A tryptophan on one of the target's helices stood out in this site, surrounded by other aromatic residues and flanked by acidic side chains. The target was the bacterial transcription activator effector binding domain-containing protein from the Terrabacteria group, possibly a single domain of it, and the binder was a 72-residue helical minibinder. All structures and effects described here came from computation, and none was measured in the laboratory.

Target sequence: MPYKATIVDLPDLRLMVSRASEFPGGLKAAWDGLESRLSSLKGRKFYGVSRYEGSQVAYFTGVEPLSDEEVTALGLPTMMVKGGKHARAKLLDWPNHTDKIGQIFGELTRDFPMDPTGWALEYYRSQSELHLLMPLAGPKA

Starting binder sequence: MSRRERKEELQEELMDIIYELPALYMLRLYYKAFYGDGLSEEERKEVEEIFKRMIEELEEKAEELQEELKKV

Backbone model:
């Protein structure tokens, strides 16, 4: 399936996070841990944050805080995801296309120079729109 | 198939799961947030079982792929 990608320049992103202790066996606990701390899931901006670290996958579930006060009140760990140039693919109607997410990331890594030290993002913008964001390596000197 | 080609094939299959599993958990969260209050207790259990089965299938596949990658 063809996809469209654009290059975007993102700001730094602060997230309240829950780290998966292992992959895939730690994912349930990471999502449950994040969900249980929120009084409501409605209107929230959720993120999947991942990268390879050797043969393992480092994974954080994340949510954009509503305010600095929320961060303090909940006491969840926070993570700063470095901004900069990213390749972005938008996946519309994502609940019906979850099997396409990995395919699109694969195409992005094939078509663009990935920064392996950066974090791949699944940005769940809404119930219908998902942004897949891959950090780009800078040009060689 | 060469060893390099097999490794790439396994990594591509694992990449599909690395990104689909979190989306299934997120979909489960959205379902609870927007539809759960309108369901009977029995209906909620049925929905949870559906997500559980879908997720377990992918988690098992991911574990198999990770084991295979160690051999390559």
């Amino acid at each position: 399936m063809p996809y469209k990608a654009t290059i975007v320049d993102l700001p730094d992103l602060r997230l309240m996070v829950s780290r998966a202790s292992e992959f895939p066996g730690g994912l349930k606990a990471a999502w449950d841990g994040l969900e249980s701390r929120l009084s409501s899931l409605k209107g929230r901006k959720f993120y999947g944050v991942s990268r390879y670290e050797g043969s393992q996958v480092a994974y954080f579930t994340g949510v954009e805080p509503l305010s600095d006060e929320e961060v303090t009140a909940l006491g969840l760990p926070t993570m700063m995801v470095k901004g900069g140039k990213h390749a972005r693919a938008k996946l519309l109607d994502w609940p019906n296309h979850t099997d396409k997410i990995g395919q699109i990331f694969g195409e992005l890594t094939r078509d663009f120079p990935m920064d392996p030290t950066g974090w791949a993002l699944e940005y769940y913008r809404s119930q219908s729109e998902l942004h897949l964001l891959m950090p780009l390596a800078g040009p060689k000197a | 198939m060469s060893r390099r080609e097999r490794k790439e094939e396994l990594q591509e299959e694992l990449m599909d799961i690395i990104y689909e599993l979190p989306a299934l958990y997120m979909l489960r969260l959205y379902y609870k947030a927007f539809y759960g209050d309108g369901l009977s207790e029995e209906e909620r259990k049925e929905v949870e079982e559906i997500f559980k089965r879908m997720i377990e299938e992918l988690e098992e596949k991911a574990e198999e792929l990770q084991e295979e990658l160690k051999k390559v």

The binder began with its first helix lying across that tryptophan, target W31, and reaching from target F23 and F105 at one end to target L41 and Q127 at the other. Every mutation below lay in this helix, and each candidate was compared with the working design, the best one up to that point.

A23→G was computed to be favorable and entered the working design. The alanine had rested against target W94, T98 and Y124, with a backbone hydrogen bond to Y124, whereas glycine only grazed that surface. Binder Y19 gained a hydrogen bond to target S50, so the helix may have settled differently, but the local contacts did not explain the gain.

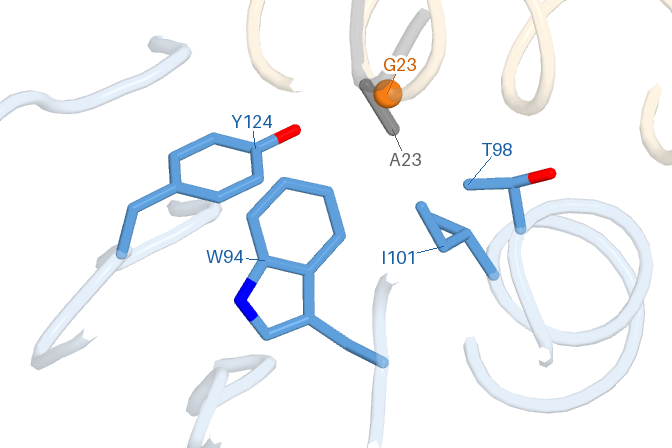
A23→G beside target W94, T98, I101 and Y124, with the old side chain in gray, the new one in orange and target residues in blue. In every panel, a dashed line is a polar contact in that particular model; only those that persist from model to model count as bonds in the text.

With E20→W + L21→R, predicted affinity decreased sharply. Binder E20 had hydrogen-bonded to target T98, and binder L21 had lain against target P24. The candidate could not be placed reliably on the target, leaving its contacts uncertain and the responsibility of each mutation unknown.

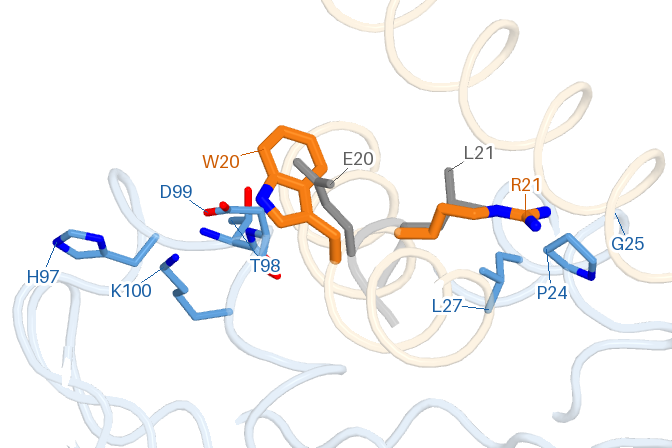
E20→W + L21→R, laid onto the earlier design's pose, near target P24, T98 and D99.

E20→K + R28→Q was strongly disfavored by the calculation. Lysine stayed beside target D99 but lost the hydrogen bond to T98, and glutamine gave up the arginine's salt bridge with target D32. Either polar loss could have accounted for the result.

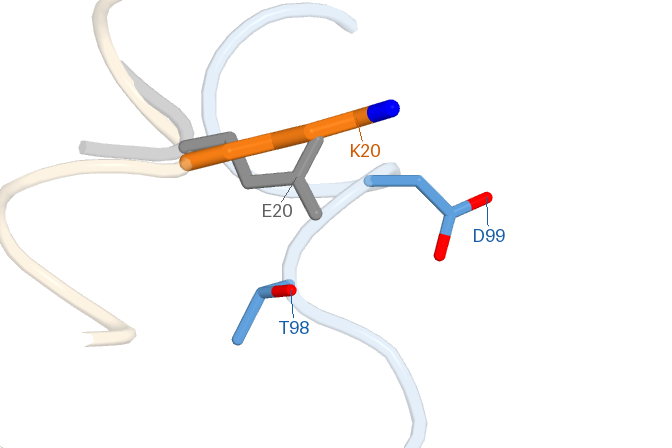
E20→K with target T98 and D99.

Y25→L + R28→K was expected to reduce affinity. Leucine still met target L27, K28 and W31, and lysine kept the salt bridge with target D32. The partners alone did not explain the decline, although a smaller side chain may have covered W31 less fully.

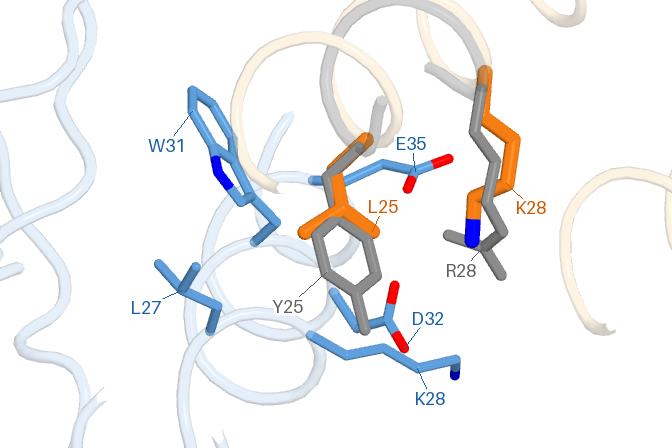
Y25→L + R28→K with target L27, K28, W31 and D32.

Predicted affinity increased with Y19→W, which was carried forward. Tryptophan gave up the hydrogen bond to target S50 and the contact with I101, but stayed against S50, G102 and F105 and added F23, V57 and Y59. The larger ring probably filled this aromatic pocket more completely.

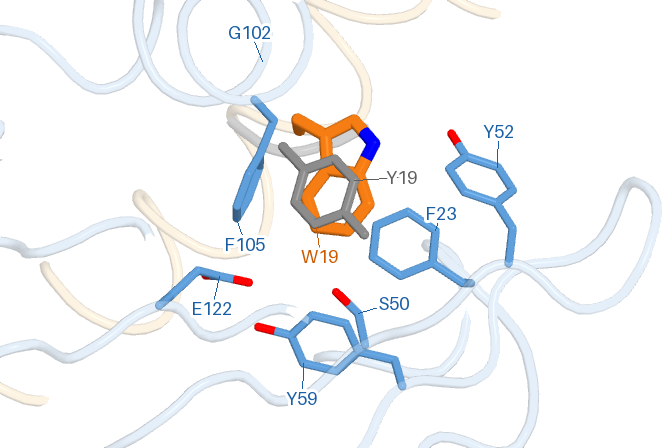
Y19→W among target F23, S50, Y59, G102 and F105.

W19→I + K32→F was computed to be highly unfavorable. Isoleucine reached only target I101 and F105, leaving much of the pocket vacant. Phenylalanine found no lasting partner where lysine had paired with target E35, and the salt bridge from binder R28 to target D32 also disappeared. Both packing and charge pairing had therefore weakened.

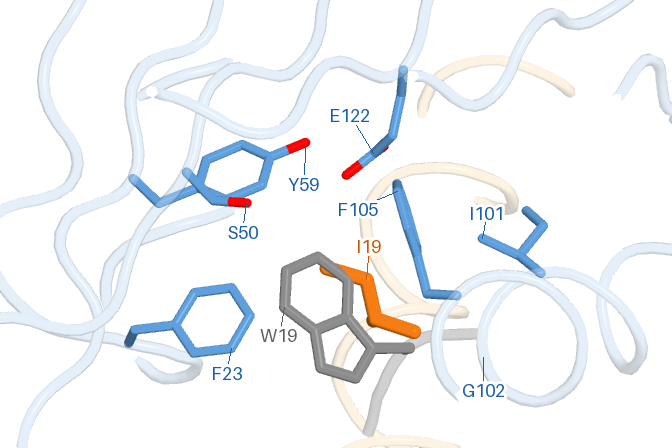
W19→I with target F23, Y59, I101 and F105.

The calculation disfavored D16→F + R28→H. Phenylalanine lay along target G102, Q103 and G106 but could not make the aspartate's hydrogen bond to the Q103 backbone. Histidine, shorter than arginine and mostly uncharged, lost the salt bridge with target D32. The added nonpolar contact apparently did not compensate.

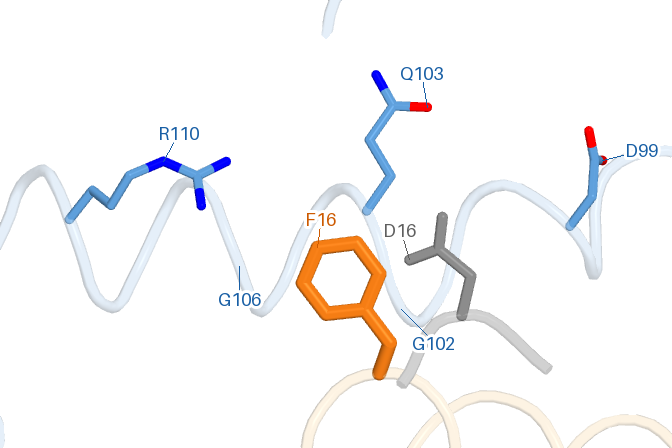
D16→F beside target G102, Q103 and G106.

L29→P was expected to reduce affinity greatly. Leucine had nestled among target W31, L41 and F46, while proline only brushed E35 and L41. Proline also lacks the backbone NH that a helix needs, so distortion may have compounded the lost packing.

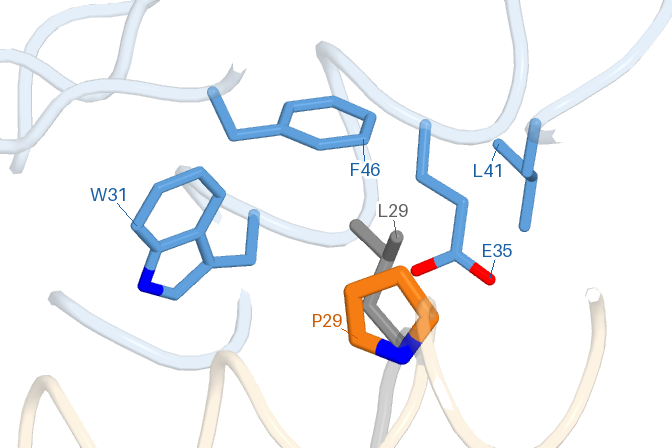
L29→P with target W31, E35, L41 and F46.

E20→D brought a large decrease in predicted affinity. Aspartate remained next to target D99 and hydrogen-bonded to the G102 backbone, but no longer reached T98. Since the charge was unchanged, the extra length of glutamate seemed to be what mattered.

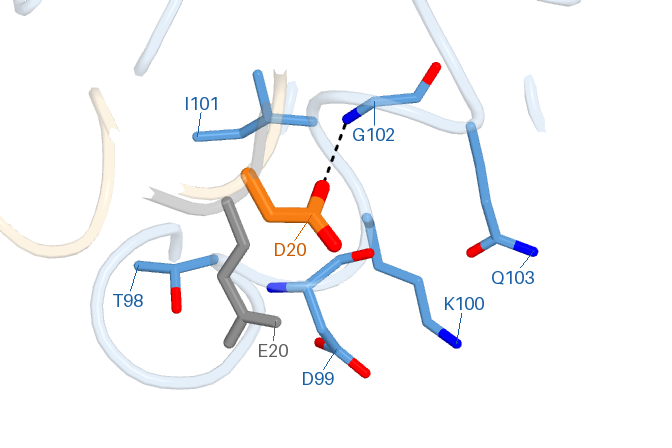
E20→D near target T98, D99 and G102.

W19→Q was computed to be unfavorable. Glutamine kept target G102 and F105 but lost F23, S50, V57 and Y59. With no other mutation involved, this supported the inference that the pocket preferred a broad aromatic ring.

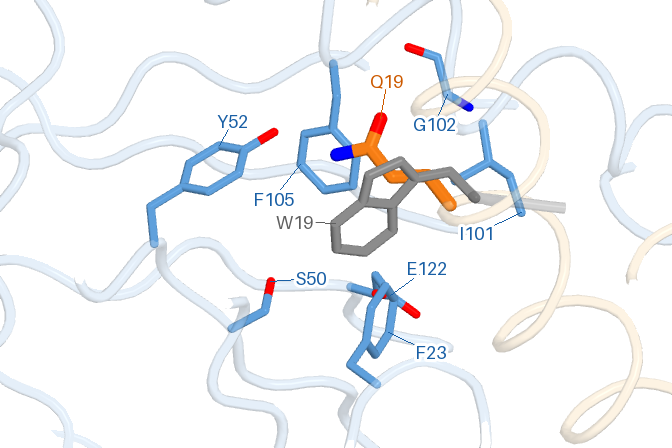
W19→Q with target F23, S50, G102 and F105.

K32→R + F34→Y was expected to enhance affinity, and both joined the working design. Arginine paired with target D32 as well as E35, plausibly because its wide guanidinium group could span the two. Tyrosine kept the phenylalanine's contact with target Q127 and added K42 and a hydrogen bond to the G43 backbone. Their separate contributions were not resolved.

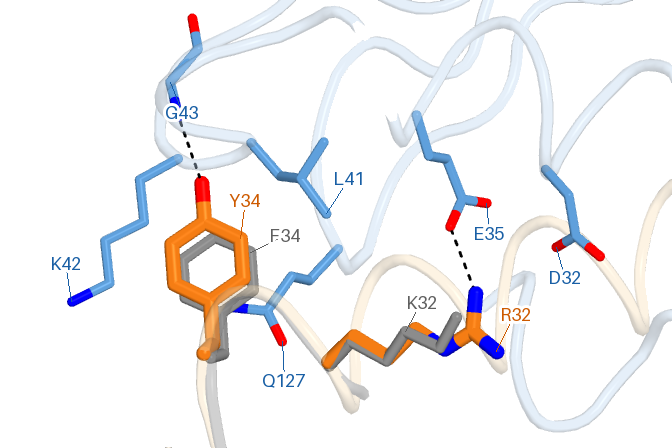
K32→R + F34→Y with target D32, E35, K42, G43 and Q127.

Predicted affinity decreased with A33→E. Glutamate kept the alanine's contact with target L41 and gained a salt bridge and a backbone hydrogen bond with K42, but binder L29 lost touch with target F46. An exposed ion pair may have been worth less than the packing it disturbed.

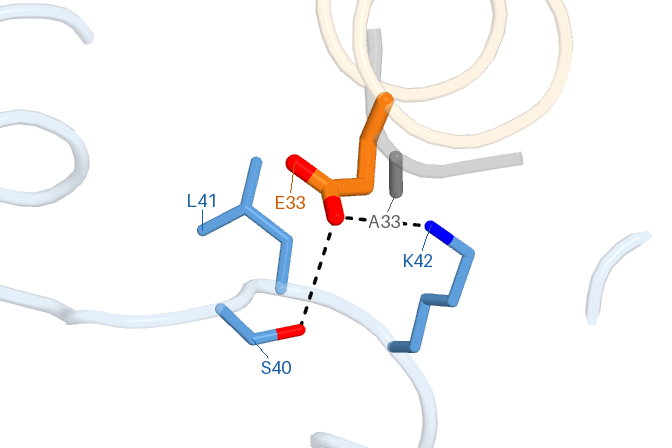
A33→E beside target S40, L41 and K42.

E20→D + R32→M was disfavored by the calculation. Aspartate again traded target T98 for the G102 backbone, and neutral methionine lost the salt bridges to target D32 and E35. A new ion pair between binder E12 and target R110 may have softened the loss, which was smaller than that of E20→D alone in an earlier design.

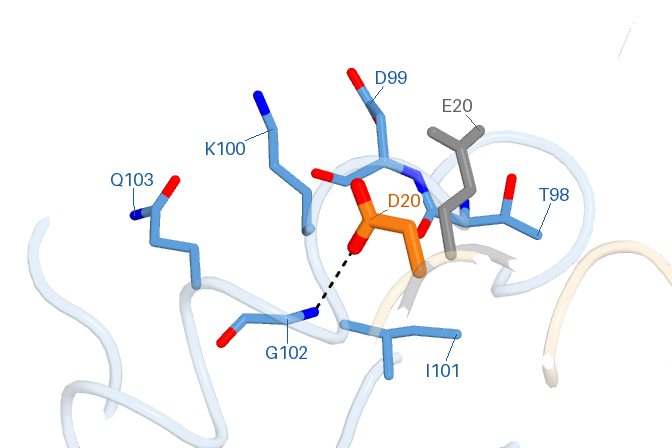
E20→D with target T98, D99 and G102.

L24→T left predicted affinity essentially unchanged and was not retained. Leucine had leaned on target T98, which threonine scarcely reached, suggesting that this contact contributed little.

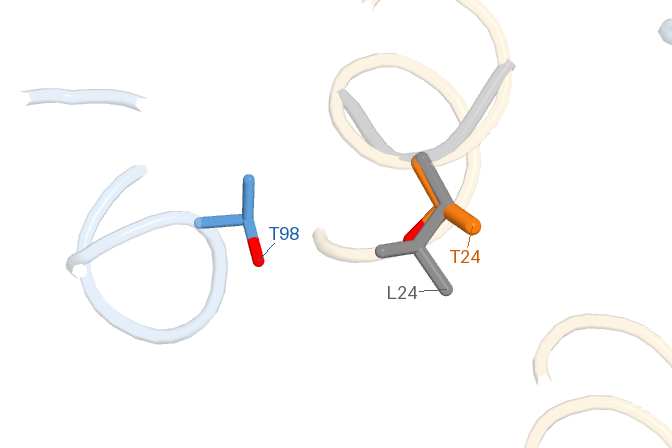
L24→T next to target T98.

The calculation favored L21→I + L24→V, and the pair passed into the working design. Isoleucine met target P24 as leucine had, and valine made only slight contact with target T98. No new interaction accounted for the improvement, and neither mutation could be credited individually.

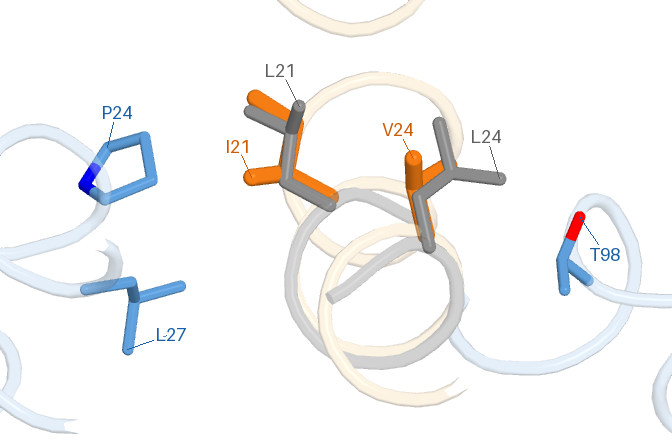
L21→I + L24→V with target P24, L27 and T98.

For L29→F + Y34→W, predicted affinity decreased steeply. Phenylalanine kept the leucine's partners, target W31, E35, L41 and F46, though it may have crowded them. Tryptophan retained target Q127 but lost K42 and the hydrogen bond to G43, which had probably depended on the tyrosine hydroxyl.

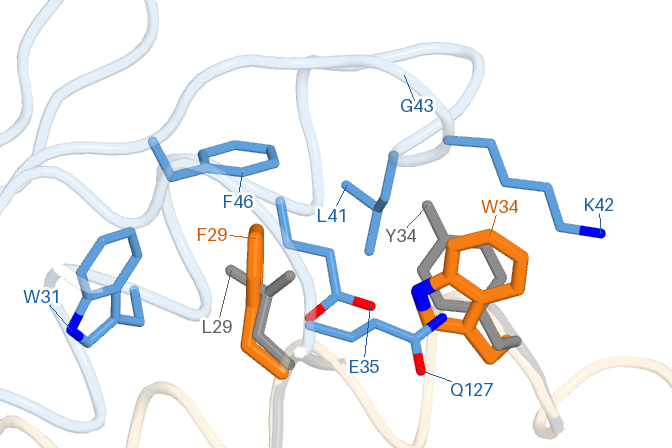
L29→F + Y34→W with target W31, L41, G43, F46 and Q127.

M26→R + R32→Q was expected to reduce affinity severely. Arginine occupied the methionine's place among target W31, F46, W94 and Y124, where burying a charge with no acidic partner was likely costly. Glutamine also forfeited the salt bridges with target D32 and E35, so the two effects could not be separated.

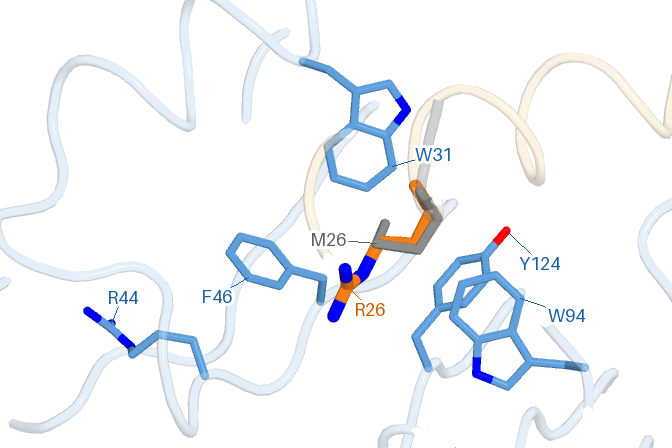
M26→R among target W31, F46, W94 and Y124.

A33→E, tried on the updated working design, was again computed to be unfavorable. Glutamate formed a salt bridge and hydrogen bonds with target K42, but binder Y34 lost its hold on K42 and the G43 backbone. Both times, the larger residue seemed to gain contacts at a neighbor's expense.

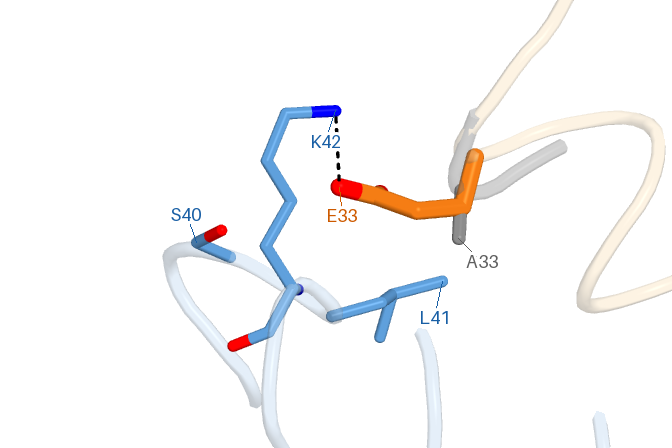
A33→E with target S40, L41 and K42.

The best design overall carried Y19→W + L21→I + A23→G + L24→V + K32→R + F34→Y. Its predicted affinity was far higher than that of the starting binder, and its interface was modelled with confidence.

Final binder sequence: MSRRERKEELQEELMDIIWEIPGVYMLRLYYRAYYGDGLSEEERKEVEEIFKRMIEELEEKAEELQEELKKV

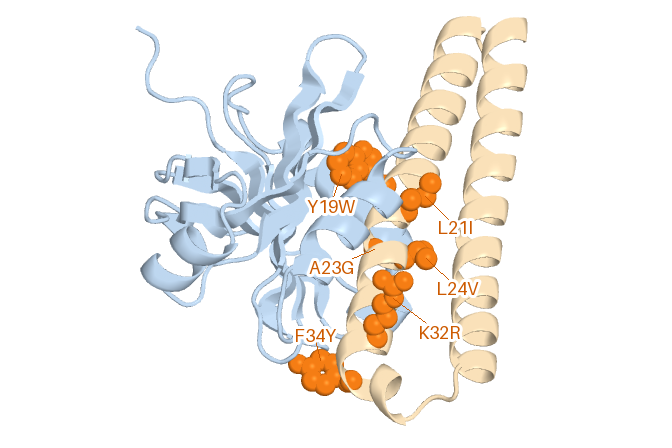
The final complex, with the target in pale blue, the binder in pale orange and the side chains that differ from the start as orange spheres.

Taken together, the predictions favored a helix with a nonpolar center and well-matched polar groups around it. Binder position 19 did best with tryptophan, in the pocket lined by target F23, V57, Y59 and F105. Binder Y25, M26 and L29 covered target W31 and its neighbors, although only position 29 was mutated alone. Glycine was preferred to alanine at binder position 23, while 21 and 24 accommodated branched aliphatic residues.

Among the polar contacts, the clearest computed preference was for glutamate at binder position 20, long enough to reach target T98. Candidates with paired mutations also pointed to arginines at binder positions 28 and 32, facing target D32 and E35, and to tyrosine at 34, bonding to the target G43 backbone. The calculations argued against smaller side chains at 19, aspartate at 20, proline at 29 and glutamate at 33, and less directly against burying a charge at 26 or removing positive charge opposite the target's acidic patch.